A leucine on a β-strand of ribosome maturation factor RimM, from Streptococcus equi subsp. equi, lay in a nonpolar patch bordered by loops and charged side chains. A 79-residue minibinder addressed this site with its second and third helices.

Target sequence: MEYFSVGKIVNTQGLQGEMRVLSVSDFTEERFQKGARLALFDDKDRFVQEVEIASHRKHKQFDIIKFKGMYHINAIEQFKGYSLKIAKENQGKLAEGEFYYHQIIGLEVYEKDQLVGEIKEILQPGANDVWVVKRQSKRDLLLPYIPSVVLCVDIEKHRVDVEIMEGLDDED

Starting binder sequence: SPATARERRLRREVERIHASFPPLLRREILALLEALAAGATTAEEREAALEQQLQILPELAELFEREERERRERRRGGR

Computed backbone of the complex, before any changes:
């Protein structure tokens, strides 16, 4: 089983099962999304158990996470000093209908088969995220992630089909 | 019909923050805010949409400030 390190648990946060993680990779929002399946390794680099992320937020230079089913400090305080890794086969596994942000960033954006640009950033992760699209010779385009705007996401073809409603692309 | 006092207060705050953006961005930001609020018909839904708009506006301000800094750095140093 091949594992990749994604961070180290350096302390607890509060009494409700949050932990501070010092990340060792980029795109921690993708690595620590709700539903992400990770593996805990102890301070001797031995596999301990699998875990699933219940929540994630950034705080200064740390990622603050909870594990599913572990909502009190008593359940997680022993994990201080443990490493978090992701199994190679689990990198793409989220709850059905969810995407890692790294799957979305870099996708080409099309409207009626015309290339519009490329997704460079996602704001306010959640049900109403805003996708930032960089374009040649134009200002970045801001697209709300709602069904009337984002029509289809095709990870395998590396494209997103959209409908840009009037006013969202205000080029004079 | 007049909106509630809370709805009027939230709307004024959204409008105040929106007006602080550079003029070139205001129409596009307004269109985005309206798209996020589409379909809000009850008073509770309208207030929730305004609260969501208040949450995204600081992120937009941060995004645009970062992009402007990067643009200035490219013009001055090209590195």
């Amino acid at each position: 089983m091949e594992y990749f390190s994604v961070g180290k648990i350096v302390n607890t946060q509060g009494l409700q099962g949050e932990m501070r993680v010092l990340s060792v990779s980029d795109f921690t929002e993708e690595r620590f999304q709700k539903g992400a399946r990770l593996a805990l390794f102890d301070d001797k680099d031995r596999f301990v158990q699998e875990v699933e992320i219940a929540s994630h937020r950034k705080h200064k230079q740390f990622d603050i996470i909870k594990f599913k089913g572990m909502y009190h400090i008593n359940a997680i305080e022993q994990f201080k000093g443990y490493s978090l890794k992701i199994a190679k086969e689990n990198q793409g596994k989220l709850a059905e209908g969810e995407f890692y942000y790294h799957q979305i960033i870099g996708l080409e954006v099309y409207e009626k088969d015309q290339l519009v640009g490329e997704i460079k950033e996602i704001l306010q992760p959640g049900a109403n995220d805003v996708w930032v699209v960089k374009r040649q010779s134009k200002r970045d385009l801001l697209l709300p992630y709602i069904p009337s705007v984002v029509l289809c996401v095709d990870i395998e073809k590396h494209r997103v089909d959209v409908e840009i409603m009037e006013g969202l692309d205000d080029e004079d | 019909s007049p909106a509630t006092a809370r709805e009027r207060r939230l709307r004024r705050e959204v409008e105040r923050i929106h007006a602080s953006f550079p003029p070139l961005l205001r129409r596009e930001i307004l269109a985005l805010l309206e798209a996020l609020a589409a379909g809000a018909t009850t008073a509770e839904e309208r207030e929730a949409a305004l609260e969501q708009q208040l949450q995204i506006l600081p992120e937009l301000a941060e995004l645009f400030e970062r992009e402007e800094r990067e643009r200035r750095e490219r013009r001055r140093g090209g590195r």

All structures and outcomes were computed from models of the interface, not measured. Initially, binder L32 rested against that leucine, target L142, and nearby V130 and P144, while binder R27, E28, R66 and E67 formed salt bridges with target D170, R139, E121 and K120, respectively. Each variant was compared with the parent sequence, meaning the best design up to that point.

The predicted interaction between the target and the E28Y+A49S+Q55R+E59M variant was essentially unaffected, and the parent sequence was kept. On helix 2, Y28 exchanged the salt bridge with target R139 for backbone hydrogen bonds to D140 and L142 and packing against L142 and L168. On helix 3, R55 reached target P125, M59 traded a backbone hydrogen bond for packing along target L123 to P125, and position 49 remained unengaged. Gains and losses may have cancelled.

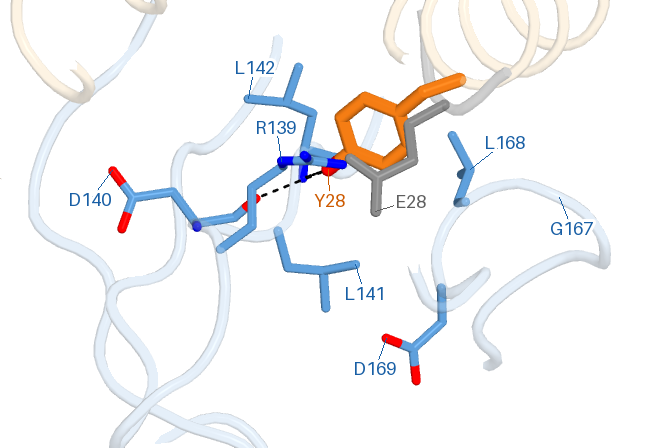
E28Y is shown near target R139, D140, L142 and L168, with the old side chain gray, the new one orange and target residues blue. Dashes in these pictures mark polar contacts in a single prediction; the text follows the consensus of the predictions, so the two can differ.

E28G+L60G made predicted binding much weaker. Binder E28 had paired with target R139, and binder L60 had grazed target L123 and L142, but the variant could not be placed reliably. Glycine removed both side chains and may also have destabilized the helices.

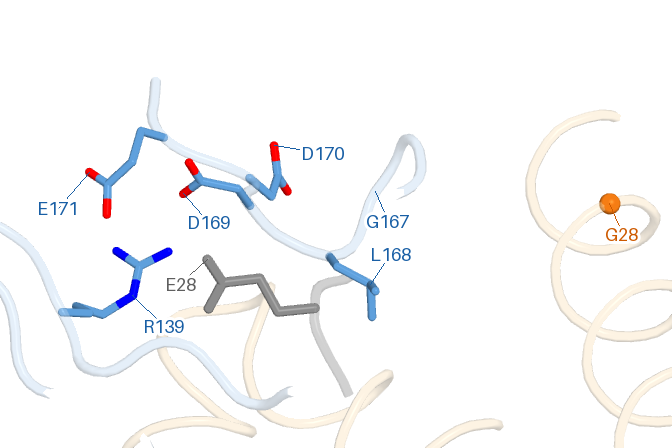
E28G is overlaid on the parent pose near target R139, L168 and D170.

With R66N, the modelled association seemed to deteriorate sharply, and no dependable binding geometry emerged. On helix 3, R66 had formed a salt bridge with target E121, which the shorter, neutral asparagine presumably could not replace.

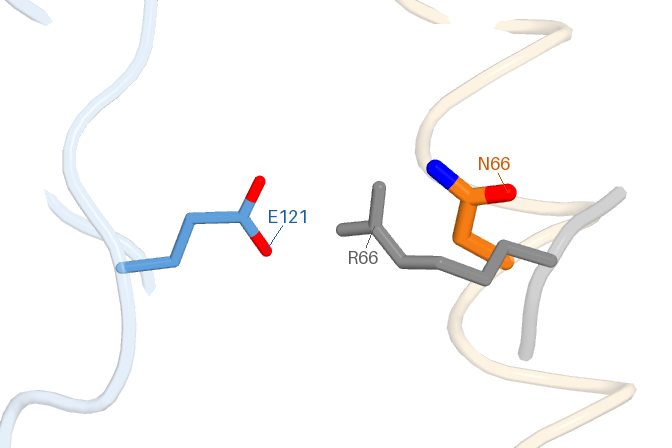
R66N is overlaid on the parent pose beside target E121.

The computed interaction between the target and the L63W variant benefited, and this became the parent sequence. On helix 3, leucine had contacted target V132; tryptophan also reached L123, D140 and L142 and hydrogen-bonded to E121. Its broad ring probably covered the strands more fully, although the binder also shifted, altering contacts elsewhere.

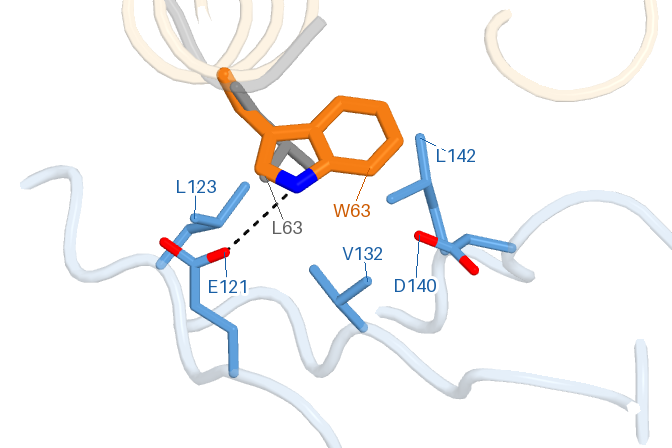
L63W is shown among target E121, L123, V132, D140 and L142, with the old binder overlaid on the new pose.

L25R+E28S made predicted binding stronger, and both helix 2 substitutions were carried forward. Whereas L25 had only brushed target R139, R25 lay against it, hydrogen-bonded to the D140 backbone and formed a salt bridge with D170. Binder S28 gave up glutamate's links to target R139, L141 and L142 but kept L168 and hydrogen-bonded to D170. The small serine may have made room for arginine, though neither substitution was tested alone.

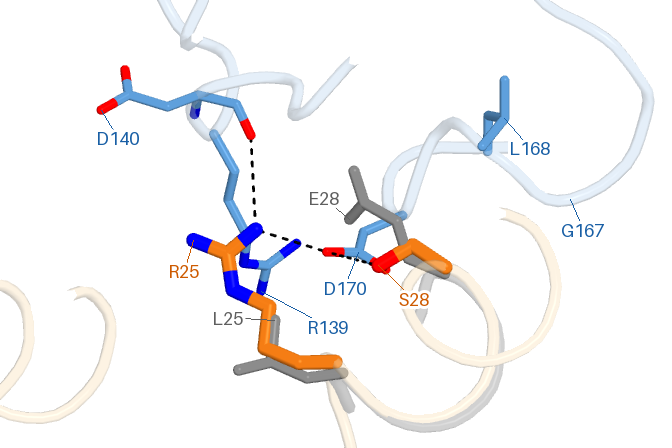
L25R+E28S is shown near target R139, D140, L168 and D170, with the old binder overlaid on the new pose.

With I56L, the modelled association seemed to hold, and the parent sequence was retained. The binder shifted, and this helix 3 residue kept target P125 while exchanging A127 for V130, apparently an even trade of nonpolar contacts.

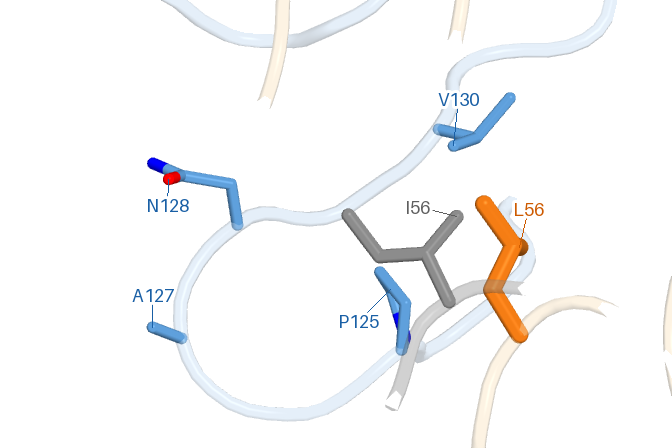
I56L is shown beside target P125, A127 and V130.

The predicted interaction between the target and the R25P+Q55R+E59M+F64M variant suffered greatly. In a shifted pose, binder P25 lacked arginine's bonds to target D140 and D170, and binder M64 lost phenylalanine's contact with target L142. Binder R55 and M59 both touched target P125. The lost contacts, or distortion of helix 2 by proline, could have been responsible.

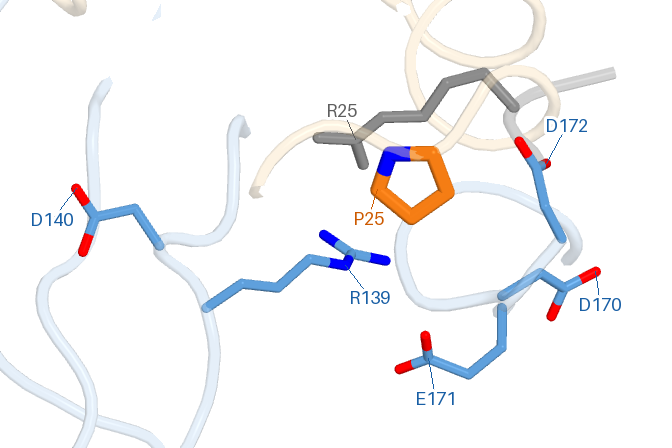
R25P is shown near target R139, D140, D170 and E171.

L32A+E67Q made computed binding far weaker and left the binder's placement uncertain. Alanine was probably too small to replace binder L32 against target V130, L142 and P144. Binder E67 had sat near the like-charged target D140, so neutralizing it seemed the less likely cause, but the effects were not separated.

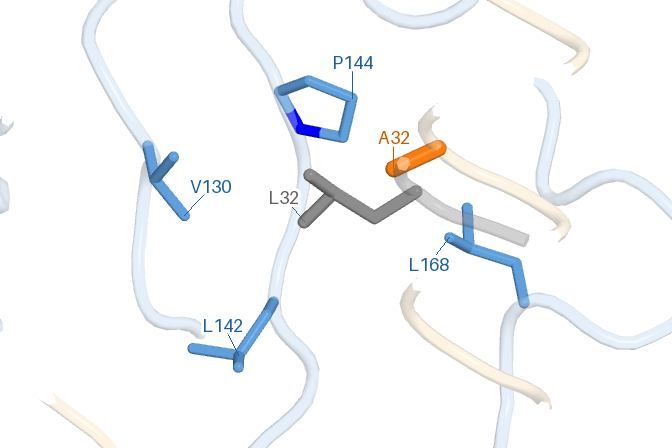
L32A is shown facing target V130, L142, P144 and L168.

With R27L+S28E+L36T+E59M, the predicted association seemed to deteriorate severely. Binder E28 lacked serine's hydrogen bond to target D170, and the salt bridge from binder R25 to that aspartate also disappeared. Binder T36 lost leucine's contacts with target N128 and P144, binder M59 kept target P125 but not L123, and position 27 stayed marginal. Both polar and nonpolar losses may have contributed.

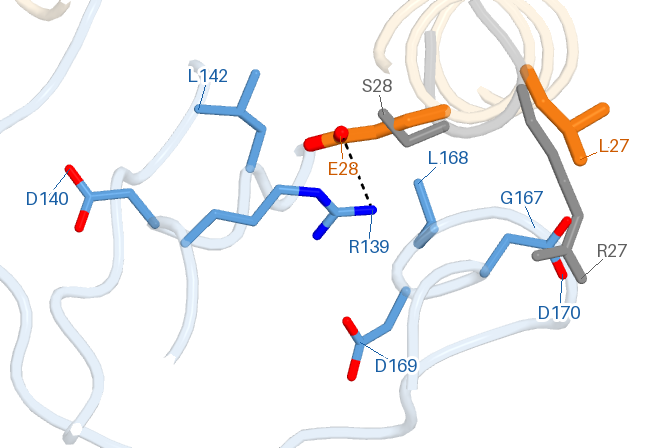
R27L+S28E is shown near target L142, G167, L168 and D170.

The modelled interaction between the target and the Q55R variant was largely unaffected, so the parent sequence stood. Glutamine had touched target A127 and hydrogen-bonded to its backbone, whereas arginine only skimmed the P125 to A127 loop. That hydrogen bond therefore appeared dispensable.

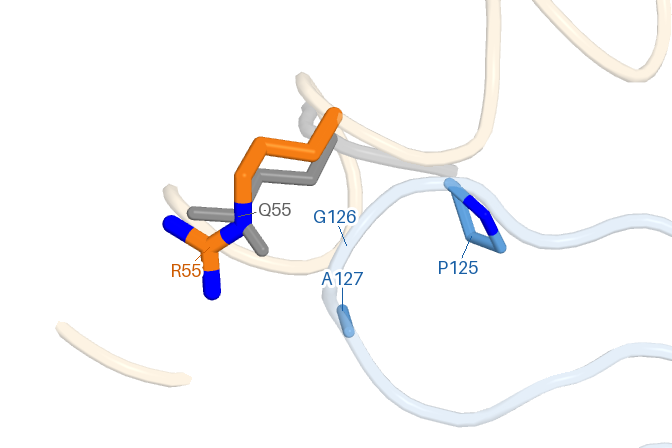
Q55R is shown beside target P125, G126 and A127.

R25W+S28Q+A35F+E67N made predicted binding much weaker, and the model gave no trustworthy arrangement of the complex. Binder R25 and S28 had engaged target D170, binder A35 had met target M165, and binder E67 had lain near target D140. Lost polar bonds or added bulk along helix 2 were plausible causes.

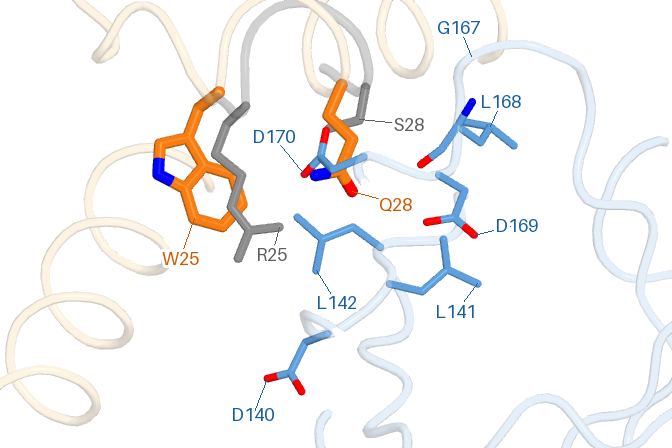
R25W+S28Q is overlaid on the parent pose near target D140, L168 and D170.

With S28R+A31K, the computed association seemed to deteriorate greatly. Binder R28 bonded to the target D140 backbone instead of engaging L168 and D170, while binder K31 kept alanine's partners, target G167 and L168. The pose moved, and binder R25 lost its salt bridge with target D170, suggesting that the long cationic side chains disturbed this pairing.

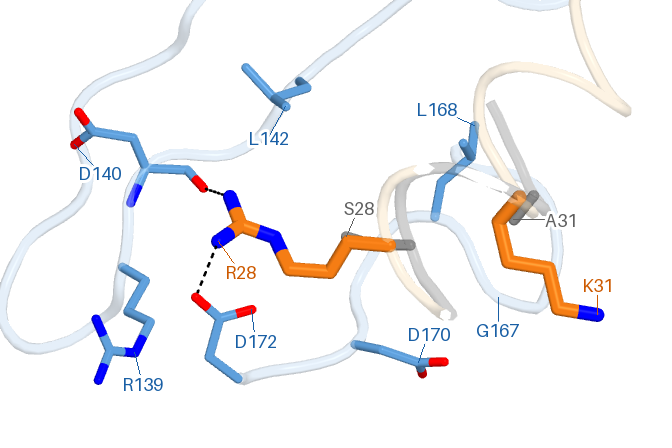
S28R+A31K is shown near target D140, G167, L168 and D170, with the old binder overlaid on the new pose.

The predicted interaction between the target and the Q55R+I56L+E59M+W63L variant benefited, and it became the parent sequence. Binder R55 moved from target A127 to P125, hydrogen-bonding to its backbone; binder L56 exchanged target A127 for V130; and binder M59 added target Q124 to L123 and P125. Binder L63 retained only target V132 of tryptophan's partners. Because Q55R and I56L had each been neutral alone, and tryptophan had earlier outranked leucine, the gain probably depended on how the helix 3 residues fitted together.

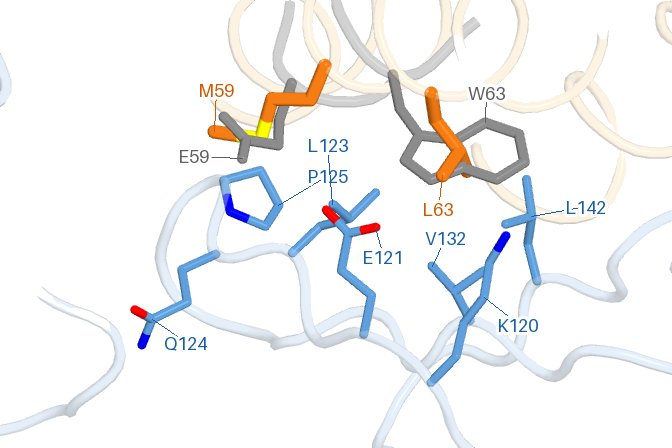
E59M+W63L is shown near target E121, L123, Q124, P125 and V132.

S28Y made modelled binding weaker and was not kept. Tyrosine hydrogen-bonded to the target L142 backbone and contacted L142 and L168 to D170, but serine's hydrogen bond to D170 was lost, and binder A31 parted from target L168. The wider contact apparently did not repay these losses.

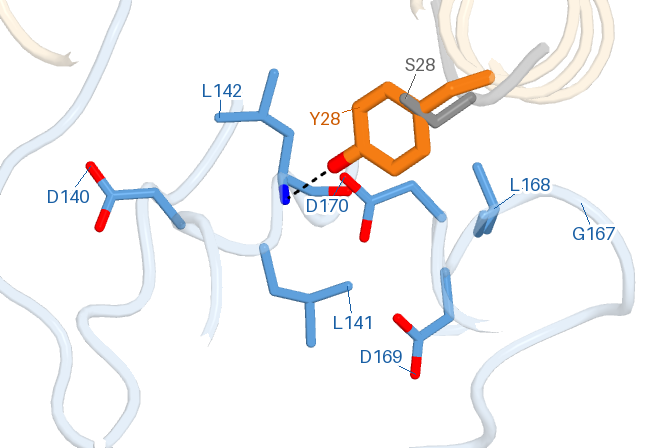
S28Y is shown among target L142, L168, D169 and D170.

With R25D+A31Y, the predicted association seemed to deteriorate. Binder D25 formed a salt bridge with target R139 but put negative charge near D170, arginine's former partner. Binder Y31 added contacts with target M165 and E166, while binder S28 and A35 lost target L168 and M165, respectively. Repulsion, crowding or both may have outweighed the additions.

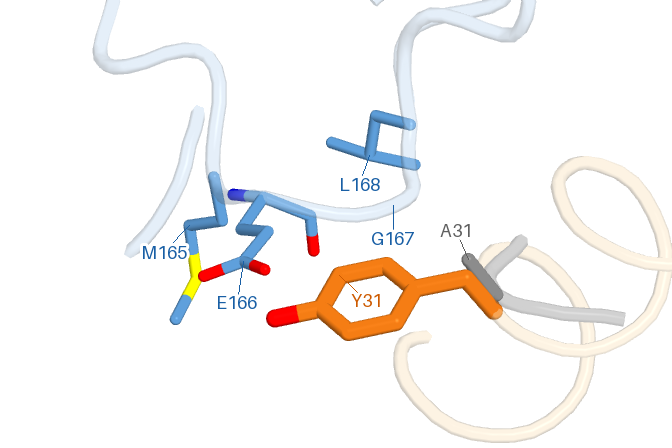
A31Y is shown beside target M165, E166, G167 and L168.

The best design overall carried L25R+E28S+Q55R+I56L+E59M relative to the start. It ranked far above the starting design, and its interface was predicted with confidence.

Final binder sequence: SPATARERRLRREVERIHASFPPLRRRSILALLEALAAGATTAEEREAALEQQLRLLPMLAELFEREERERRERRRGGR

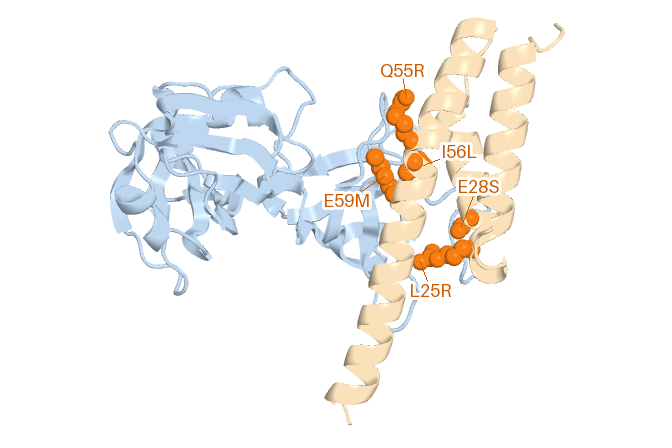
The final complex is shown with the target pale blue, the binder pale orange and side chains that differ from the start as orange spheres.

The predictions favored a nonpolar core with specific polar contacts at its edges. On helix 2, this meant leucine at 32 against target V130, L142 and P144, leucine at 36 beside target N128 and P144, and alanines at 31 and 35 facing the target's M165 to L168 loop, although these positions were changed only in combination. Arginine at 25 with serine at 28 was the preferred pairing for target D170.

On helix 3, the models favored R55, L56 and M59 together around target P125, nonpolar residues at 60, 63 and 64 over target V132 and L142, and arginine at 66 opposite target E121. They disfavored replacing that arginine with asparagine, enlarging S28 alongside R25, and combinations that removed R25, shrank L32 or put glycine or proline into the contacting helices.